The target is a protein from Neisseria annotated as a glycosyl transferase, and the sequence shown may be only one domain of it. The binder is an antibody Fv, a heavy and a light variable domain, numbered sequentially along each chain as shown.

Target sequence: MNRFKYIFSLLLASTIMLLLNGCGRSETYRGTWKAMDTNNVPMEIVFEEKQFTLSDLQKNTKKTYRYSQNTIQYENGKHRYGIQVENGANFSIAFPFQNDEECAMLIAPDNTVVMTLDRTKHLPLKDFWQLNR

Starting binder, heavy then light chain: VH: EVQLQESGPSLVKPSQTLSLTCSVTGDSVSSRSWSWIRKFPGNKLEYMGYIRSSGRTYYHPSLKSRISITRDTSKNQYYLQLNSVTTEDTATYYCASSTLDVWGAGTTVTVSS VL: DIVLTQSPATLSVTPGDSVSLSCRASQSVTVLLHWYQQKSHESPRLLIKYTSMLLSGIPSRFSGSGSGTDFTLSINSVETEDFGMYFCQQDLELPWTFGGGTKLEIK

The predicted pose of the binder on its target:
């Protein structure tokens, strides 16, 4: 049986010293996201300025994490934001479609997509890449 | 605080086009997805479709040949157009955020000769 | 399309009674099932999202349970302001669909 990939376990990584830089406050990814992990478990993420809340909608559990934004990348109308979870790993929030801020991906440090983010609907990863066709 | 208000005719003749406006305050019409829903006599609710911030639309398959959802960023409004109406299109029409947690007050449209 | 069937169509009760409203889906919607209240001359009001999560400001006498295909909205000790229509709604698959509604009315 394949092990489930648990976002919560990635968010519990070892303590990391917080180093903030001048890139630390983007509004693009703030607010509420309908999310789905790679096992099609529906999630919800709410990003605030200095914390986010991740909800597992099947288990009806939620946890709040403090974070800071540490990098911004722009490439041809696409955005990628590096975020450091306090006492945890460094993730990326990627907006892979040109000039589209309504859908995104949460990316783990090993460059695997760990969940899809959409403002409107819960999207399986297999359907994510068909949005802009 | 986001607020939505529908406007348009209360009476439309069969075969005409129903045109409704949703005025959005407290947010930009281009910043998120907005929906149209209708409630028929007898309390049946039907999700009609949405327009996303990118401008992409979704339409209920039964309406796809005659529905259009558009927007005007300068007026902060989005619109429903339903062509070739029949008496079966008599309903209360609601605009809403596509998360369906913010709704307009609704506007009742009667299709009758 | 996912069909949501609500029962009963009408539920007549006295204030203080406890009631359960049923919503059955034609296929699994996981926990992506939401409950709305609509009183006369008002727009729908979201009460419960994701089966069991009460929205802020909703009285604790409301609760939701279920998963997959069978869902229940419960009202413990109905109050006079609770009378009206109740709808379930799924957003797992487009078209998003609503149940036919249950009218909660005074006996």
């Amino acid at each position: 049986m394949n092990r489930f990939k648990y976002i919560f376990s990635l968010l519990l990584a070892s303590t990391i010293m917080l180093l903030l830089n001048g890139c630390g406050r983007s509004e693009t990814y703030r607010g509420t996201w309908k999310a789905m992990d790679t096992n099609n478990v529906p999630m919800e993420i709410v990003f605030e300025e200095k914390q986010f809340t991740l909800s597992d909608l099947q288990k009806n559990t939620k946890k709040t994490y403090r974070y800071s934004q540490n990098t911004i990348q722009y490439e041809n109308g696409k955005h990628r934001y590096g975020i450091q979870v306090e006492n945890g790993a460094n993730f990326s929030i990627a907006f892979p479609f040109q000039n589209d801020e309504e859908c995104a991906m949460l990316i783990a440090p090993d460059n695997t997509v760990v969940m899809t983010l959409d403002r409107t609907k819960h999207l399986p990863l297999k359907d994510f890449w068909q949005l802009n066709r | 605080e986001v607020q939505l208000q529908e406007s348009g005719p209360s009476l439309v003749k069969p075969s005409q086009t129903l045109s409704l406006t949703c005025s959005v305050t407290g947010d930009s019409v281009s910043s998120r997805s907005w929906s149209w829903i209708r409630k028929f006599p007898g309390n049946k609710l039907e999700y009609m479709g949405y327009i996303r911030s990118s401008g992409r639309t979704y339409y209920h398959p039964s309406l796809k040949s005659r529905i259009s959802i558009t927007r005007d960023t300068s007026k902060n409004q989005y619109y429903l157009q339903l062509n070739s109406v029949t008496t079966e299109d008599t309903a209360t029409y609601y605009c809403a955020s596509s998360t369906l947690d913010v709704w307009g007050a609704g506007t009742t449209v009667t299709v009758s000769s | 399309d996912i069909v949501l069937t609500q029962s009963p169509a009408t539920l007549s009760v006295t204030p203080g009674d406890s009631v359960s409203l049923s919503c059955r889906a034609s296929q699994s919607v996981t926990v992506l099932l939401h409950w709305y209240q609509q009183k006369s001359h008002e727009s729908p009001r979201l009460l419960i999202k994701y089966t069991s999560m009460l929205l802020s400001g909703i009285p604790s006498r409301f609760s939701g349970s279920g998963s997959g295909t069978d869902f229940t909205l419960s009202i413990n000790s109905v109050e006079t302001e609770d009378f009206g229509m109740y709808f379930c709604q799924q957003d797992l698959e487009l078209p998003w669909t609503f149940g036919g509604g249950t009218k909660l009315e005074i006996k």

The site on the target mixes charge with small greasy patches. Glu102, Asp100 and Asp118 supply negative charge; Lys34, Lys121 and Arg119 supply positive charge; Pro42, Leu57 and His122 offer surfaces to pack against. In the starting binder, heavy-chain Arg52 forms salt bridges with target Glu102 and Asp118, while heavy Ser53 hydrogen-bonds to Glu102. On the light chain, Val31, Leu32 and Tyr50 cover Leu57, Gln58, Pro42 and His122, and Asp91 pairs with Lys34. Every structure and every binding effect described here is computed, not measured. Each candidate is compared with the baseline, meaning the best design so far.

The first candidate carries two heavy-chain edits, arginine 52 to tyrosine and serine 54 to tyrosine. Arg52 holds the salt bridges to target Glu102 and Asp118, and Ser54 only grazes Asp100 and Glu102. With both edits in place, the target is predicted to be engaged far worse than by the baseline, which stays as it is. Tyr52 packs on Glu102, Cys103, Asp118 and Leu131 and hydrogen-bonds to Asp118; Tyr54 packs on Asp100 and Glu101. The binder also shifts, and light Asp91 loses its salt bridge to Lys34. A likely contributor is the loss of positive charge facing an acidic patch, though the two edits are not separated.

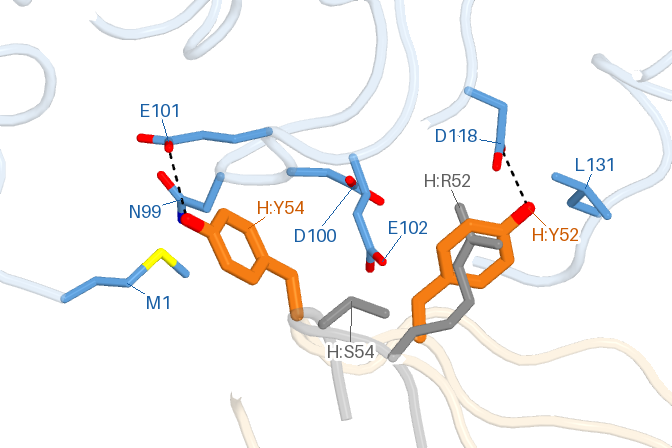
Heavy arginine 52 to tyrosine and serine 54 to tyrosine, with the old side chains in gray, the new ones in orange and target residues including Asp100, Glu102 and Asp118 in blue. In every panel, a dashed line is a polar contact in that particular model; the text follows the consensus of the predictions, so the two can differ.

The next candidate pairs heavy arginine 52 to aspartate with light leucine 32 to histidine. Arg52 again bridges to Glu102 and Asp118, while Leu32 packs on target Pro42 and His122. The pair appears strongly detrimental to predicted binding, and the baseline is kept. The model reaches no reliable placement, so new contacts cannot be read. Aspartate would set negative charge against negative charge, which probably hurts, but the share owed to histidine 32 is unknown.

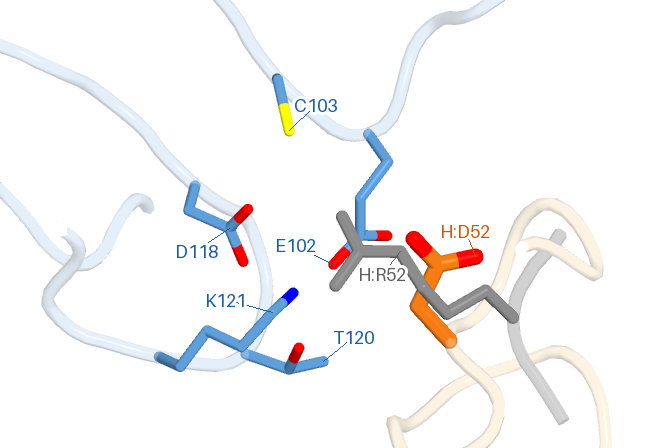
Heavy arginine 52 to aspartate, near target Glu102, Asp118 and Lys121.

A change is made to the binder: light leucine 32 to isoleucine, together with light tyrosine 50 to phenylalanine. Leu32 packs on Pro42 and His122; Tyr50 packs on Leu57 and His122 and hydrogen-bonds to Lys34 and His122. The predicted outcome for binding is a large decline, so the baseline is unchanged. Here too the placement is too uncertain to give contacts. Phenylalanine lacks the hydroxyl of tyrosine, and losing that polar group may matter, but the edits cannot be judged apart.

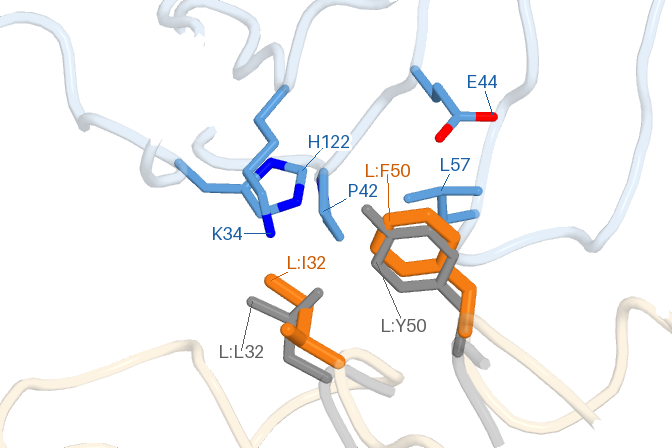
Light leucine 32 to isoleucine and tyrosine 50 to phenylalanine, with target Lys34, Pro42, Leu57 and His122.

Another candidate has a single light-chain edit, threonine 30 to glycine. Thr30 makes only marginal contact with target Pro42. If one had to sum up the edit in a word, its predicted effect would be neutral, and the baseline stands. Gly30 has no lasting contact with the target, and heavy Arg56 now packs on Asn132. Presumably little is lost because the threonine contributes little here.

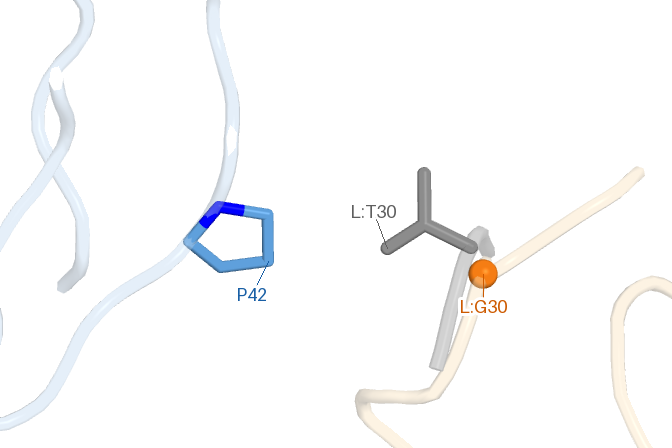
Light threonine 30 to glycine, beside target Pro42.

Heavy arginine 56 to phenylalanine is then combined with light tyrosine 50 to tryptophan. Arg56 hydrogen-bonds to the backbone of target Leu131 and Arg133, and Tyr50 has the polar and packing contacts already described. With these edits in place, the target is predicted to be engaged worse than by the baseline, which is retained. Phe56 packs on Arg133, and Trp50 packs on Leu57 alone. Both positions give up their hydrogen bonds, a plausible cause, though the pair does not show which loss counts.

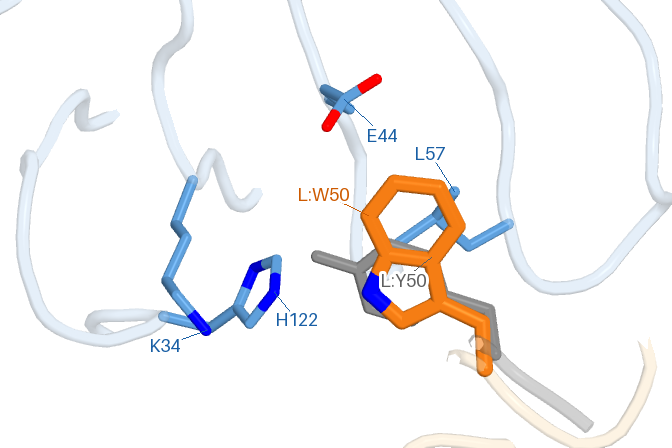
Light tyrosine 50 to tryptophan, with target Lys34, Glu44, Leu57 and His122.

The following candidate changes light valine 31 to asparagine. Val31 packs on target Leu57 and Gln58. The edit appears inconsequential for predicted binding, and the baseline does not move. Asn31 hydrogen-bonds to the backbone of Leu57. The binder shifts, giving up heavy Tyr50 packing on Thr120 and the light Asp91 salt bridge to Lys34, while heavy Arg52 gains packing on Leu131. The new polar contact may offset the lost packing.

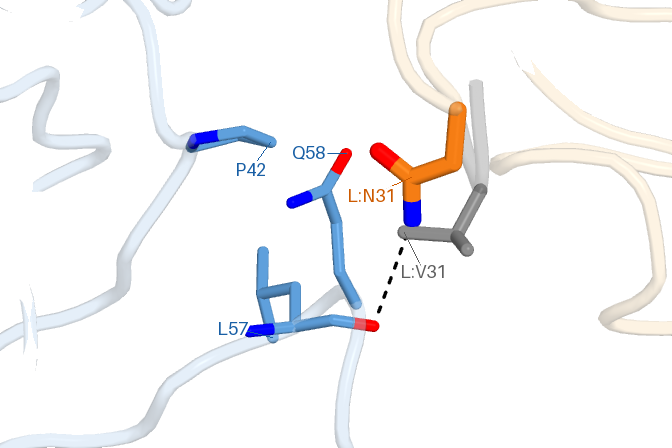
Light valine 31 to asparagine, with target Pro42, Leu57 and Gln58.

A change is made to the binder: heavy tyrosine 50 to phenylalanine, with light serine 52 to isoleucine. Heavy Tyr50 packs on Thr120, and light Ser52 just brushes Asn60. The predicted outcome for binding is a large decline, leaving the baseline in place. With no dependable placement, the contacts give no explanation, and neither edit can be singled out.

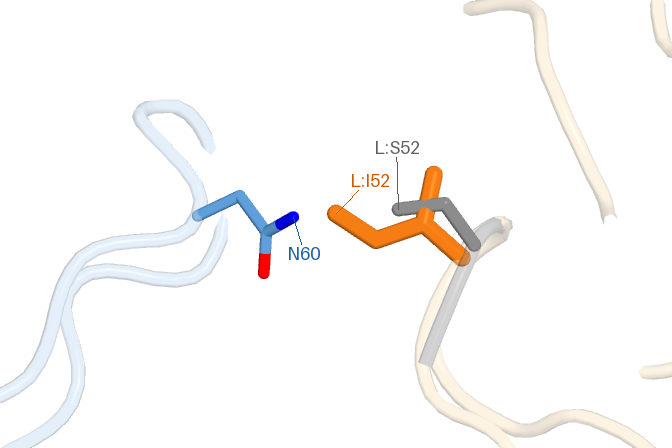
Light serine 52 to isoleucine, laid onto the earlier design's pose, near target Asn60.

Light threonine 30 to glycine returns in the next candidate, now with light leucine 32 to glutamate. Thr30 has its marginal contact with Pro42, and Leu32 packs on Pro42 and His122. Summed up in a word, the pair's predicted effect is neutral, so the baseline carries on. Gly30 makes no lasting contact and Glu32 keeps only a slight one with His122. Elsewhere, heavy Arg32 packs on Arg119 despite the like charge, and heavy Ser53 gains a hydrogen bond to Asp100. These gains may make up for the lost leucine packing.

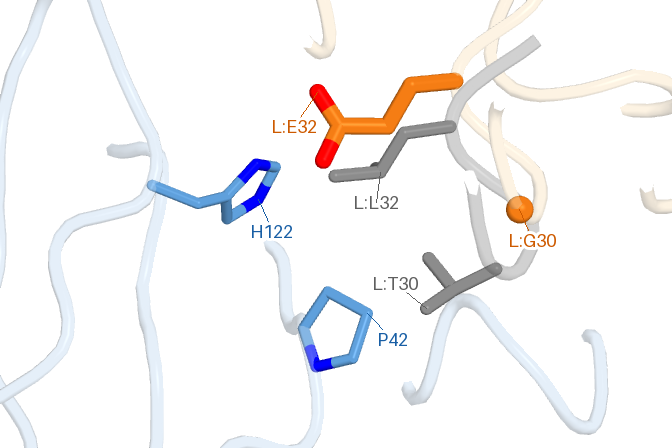
Light leucine 32 to glutamate and threonine 30 to glycine, with target Pro42 and His122.

Light valine 31 is edited again, this time to phenylalanine. Val31 packs on Leu57 and Gln58. With phenylalanine in place, the target is predicted to be engaged far worse than by the baseline, which remains. No trustworthy placement emerges. The likeliest reading is one of size: a bulky aromatic ring may not fit where valine or asparagine does.

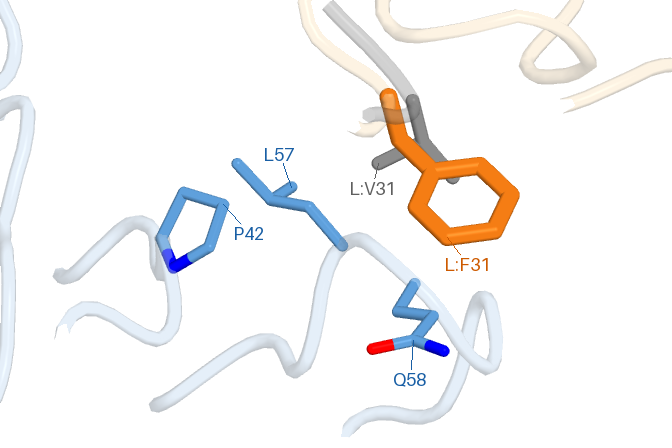
Light valine 31 to phenylalanine, with target Pro42, Leu57 and Gln58.

On the heavy chain, serine 33 is changed to threonine. Ser33 packs on target Thr120. The edit appears inconsequential for predicted binding, and the baseline holds. Thr33 hydrogen-bonds to Glu102 and Thr120, and its backbone also bonds to Glu102, but heavy Arg52 loses its packing and salt bridge with Glu102. The gains and losses plausibly cancel.

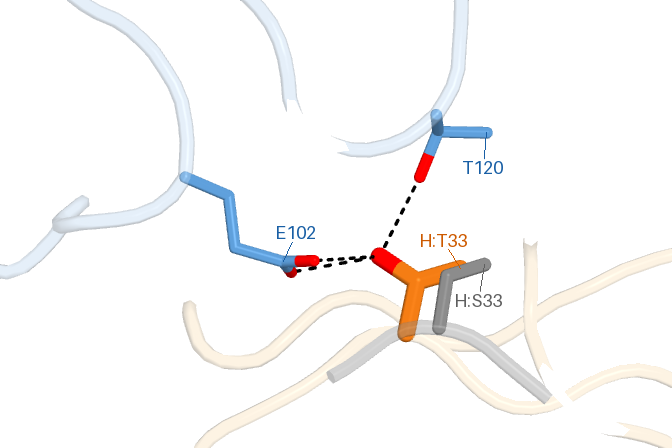
Heavy serine 33 to threonine, with target Glu102 and Thr120.

A change is made to the binder: light tyrosine 50 to tryptophan, now alone. Tyr50 packs on Leu57 and His122 and hydrogen-bonds to Lys34 and His122. The predicted outcome for binding is a large decline, and the baseline is untouched. Trp50 keeps only faint contact with Lys34, Glu44 and His122. The binder shifts, and light Asp91 loses its salt bridge to Lys34, though light Glu93 gains one to Lys126. The bulkier side chain probably cannot replace tyrosine's mix of packing and polar contact.

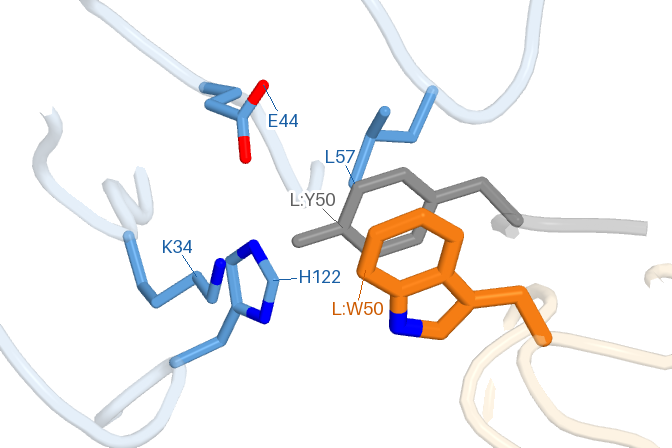
Light tyrosine 50 to tryptophan as a single edit, with target Lys34, Glu44, Leu57 and His122.

The same light tyrosine 50 is next changed to leucine, alongside heavy arginine 56 to glycine. Tyr50 makes the contacts just listed, and Arg56 hydrogen-bonds to the backbone of Leu131 and Arg133. In a word, the predicted effect is worse, and by a large margin; the baseline persists. The placement is again unreliable. Leucine cannot hydrogen-bond through its side chain, a likely handicap at position 50, but glycine 56 may share the blame.

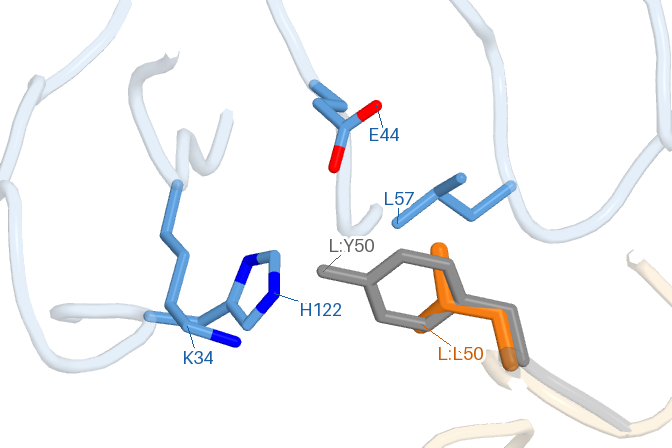
Light tyrosine 50 to leucine, laid onto the earlier design's pose, with target Lys34, Glu44, Leu57 and His122.

Two heavy-chain edits follow, serine 30 to threonine and serine 53 to arginine. Ser30 has no lasting target contact; Ser53 packs on Glu102 and hydrogen-bonds to it through both backbone and side chain. With these edits in place, the target is predicted to be engaged better than by the previous baseline, and this candidate becomes the new one. Arg53 keeps the backbone bond and the packing on Glu102 but sits near the like-charged Arg119. The binder shifts, and heavy Arg56 gains a salt bridge to Asp100 while light Asp91 loses its own to Lys34. These mixed contacts do not clearly explain the gain.

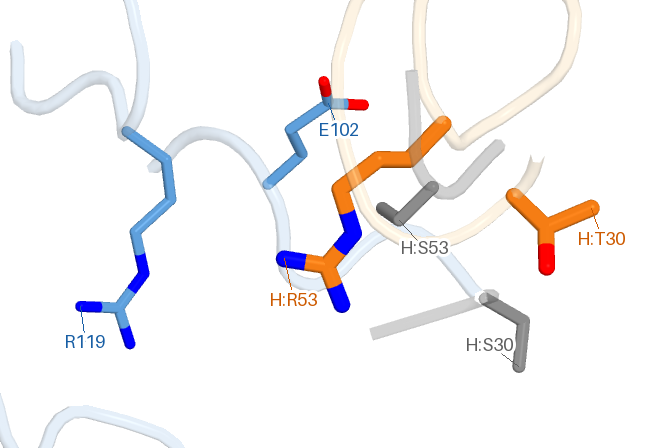
Heavy serine 53 to arginine and serine 30 to threonine, with target Glu102 and Arg119.

From this baseline, heavy arginine 52 is changed to tyrosine and heavy arginine 53 to valine. Arg52 bridges to Glu102 and Asp118; Arg53 has the contacts just described. The pair appears detrimental to predicted binding, so the baseline keeps both arginines. Tyr52 packs on Glu102, Cys103, Asp118 and Leu131 and hydrogen-bonds to Asp118, while Val53 retains the backbone bond and packing on Glu102. Losing the salt bridges of Arg52 is a plausible cause, though the edits come together.

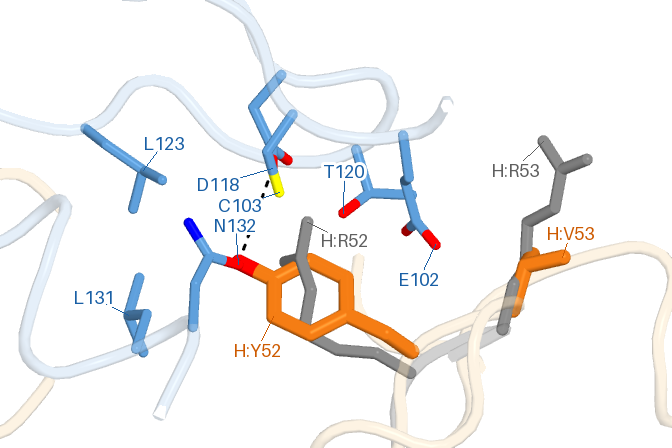
Heavy arginine 52 to tyrosine and arginine 53 to valine, with target Glu102, Asp118, Thr120 and Leu131.

A change is made to the binder: heavy threonine 99 to aspartate, with light threonine 30 to asparagine. Thr99 lightly touches Lys34 and Thr120, and light Thr30 lightly touches Asn40, Pro42 and Gln58. The predicted outcome for binding is an improvement, and both edits enter the baseline. Asn30 packs on Pro42 and Gln58 and hydrogen-bonds to Gln58; Asp99 has only slight contact with Thr120 and Lys121. The firmer polar contact of Asn30 may help, but the pair leaves the credit undivided.

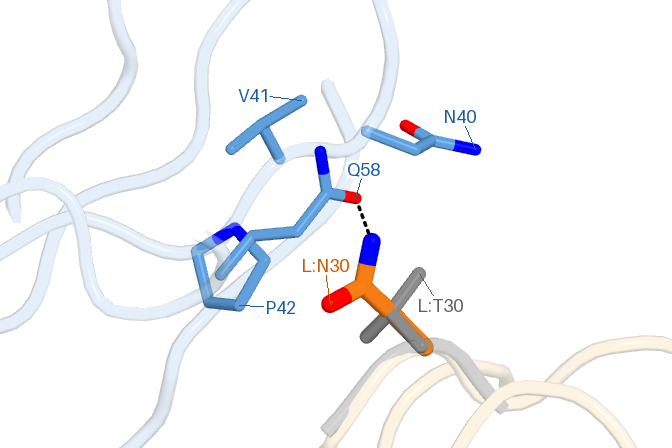
Light threonine 30 to asparagine, with target Asn40, Pro42 and Gln58.

Light leucine 94 is then changed to glutamate. In the current baseline, Leu94 packs on target Asp127 and hydrogen-bonds to it through its backbone. Summed up in a word, the edit's predicted effect is better, and it joins the baseline. Glu94 packs on Lys121 and forms a salt bridge with it. The binder shifts, heavy Tyr50 regains packing on Thr120, and light Asn30 loses its contacts with Gln58. Opposite charge facing Lys121 is the likely reason.

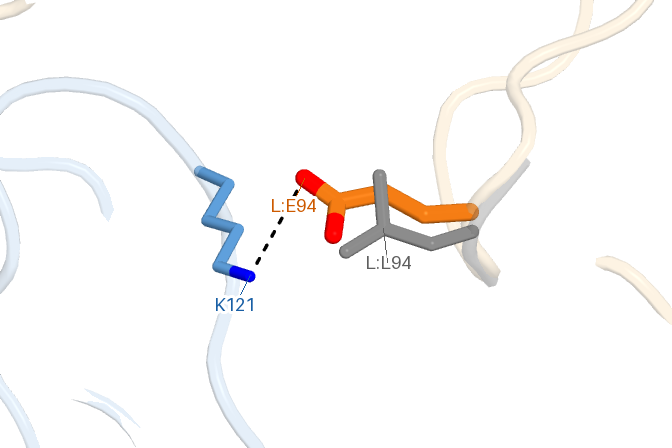
Light leucine 94 to glutamate, with the old binder laid onto the new pose, beside target Lys121.

The next candidate changes heavy threonine 30 to serine and heavy arginine 53 to serine. Thr30 has no lasting target contact; Arg53 packs on Glu102 and Arg119 and bonds to Glu102 through its backbone. With serine at both positions, the target is predicted to be engaged about as well as by the baseline, which is left unchanged. Ser53 keeps the backbone bond and packing on Glu102 and adds a side-chain hydrogen bond to it. That extra bond may compensate for the missing arginine.

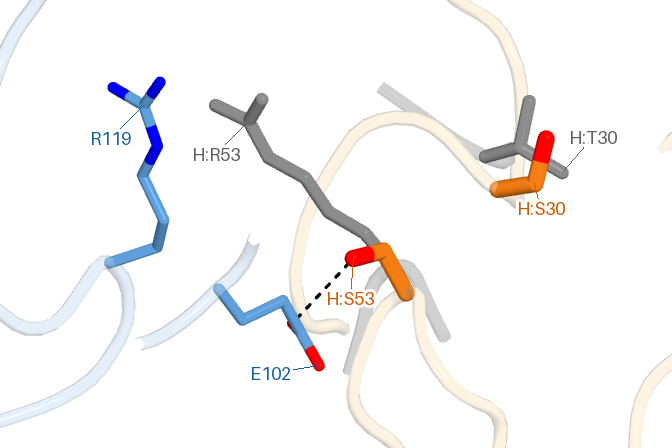
Heavy arginine 53 to serine and threonine 30 to serine, with target Glu102 and Arg119.

The best design overall is therefore the baseline with light Glu94, which also carries heavy Thr30, Arg53 and Asp99 and light Asn30. It is predicted to bind far better than the starting design.

Best binder, heavy then light chain: VH: EVQLQESGPSLVKPSQTLSLTCSVTGDSVTSRSWSWIRKFPGNKLEYMGYIRRSGRTYYHPSLKSRISITRDTSKNQYYLQLNSVTTEDTATYYCASSDLDVWGAGTTVTVSS VL: DIVLTQSPATLSVTPGDSVSLSCRASQSVNVLLHWYQQKSHESPRLLIKYTSMLLSGIPSRFSGSGSGTDFTLSINSVETEDFGMYFCQQDLEEPWTFGGGTKLEIK

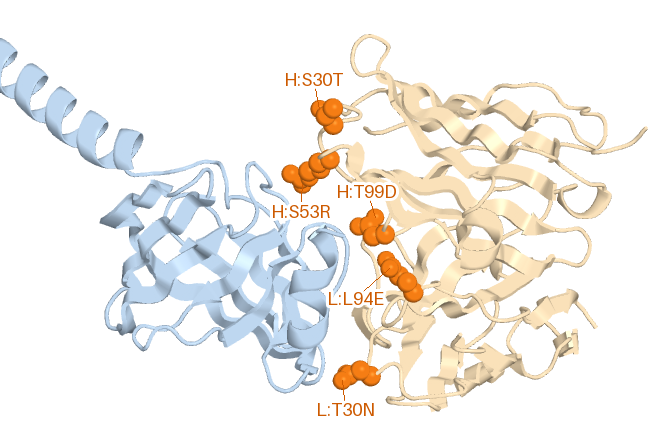
The whole complex, with the target in pale blue, the binder in pale orange and the side chains that differ from the start as orange spheres.

Taken together, the predictions favor a binder that matches the target's charges and keeps a well-fitted light-chain surface. The clearest requirement is tyrosine at light position 50, where it packs on Leu57 and His122 and hydrogen-bonds to Lys34 and His122. Tryptophan alone is predicted to be much worse, and phenylalanine and leucine fare badly in pairs. Light position 94 favors an acidic side chain that can meet Lys121; this gain comes from a single edit. Light position 31 accepts valine or asparagine, but the predictions advise against phenylalanine.

On the heavy chain, arginine at position 52 suits the acidic pair Glu102 and Asp118. Every replacement tried there is predicted to be worse, although always beside a second edit. Position 53 is more forgiving: arginine arrives with an improvement, yet serine later does about as well, and both keep the backbone bond to Glu102. Heavy position 33 takes serine or threonine equally. Light position 32 favors leucine for its packing on Pro42 and His122 but does not strictly demand it, since glutamate is tolerated alongside glycine 30. Light asparagine 30 and heavy aspartate 99 are worth keeping as a pair, with their separate value unresolved. The parts played by heavy Tyr50 and Arg56 also remain open, because they change only alongside other edits. Above all, the predictions caution against removing positive charge opposite Glu102 and Asp118, and against trading light Tyr50 for a side chain that cannot both pack and hydrogen-bond as it does.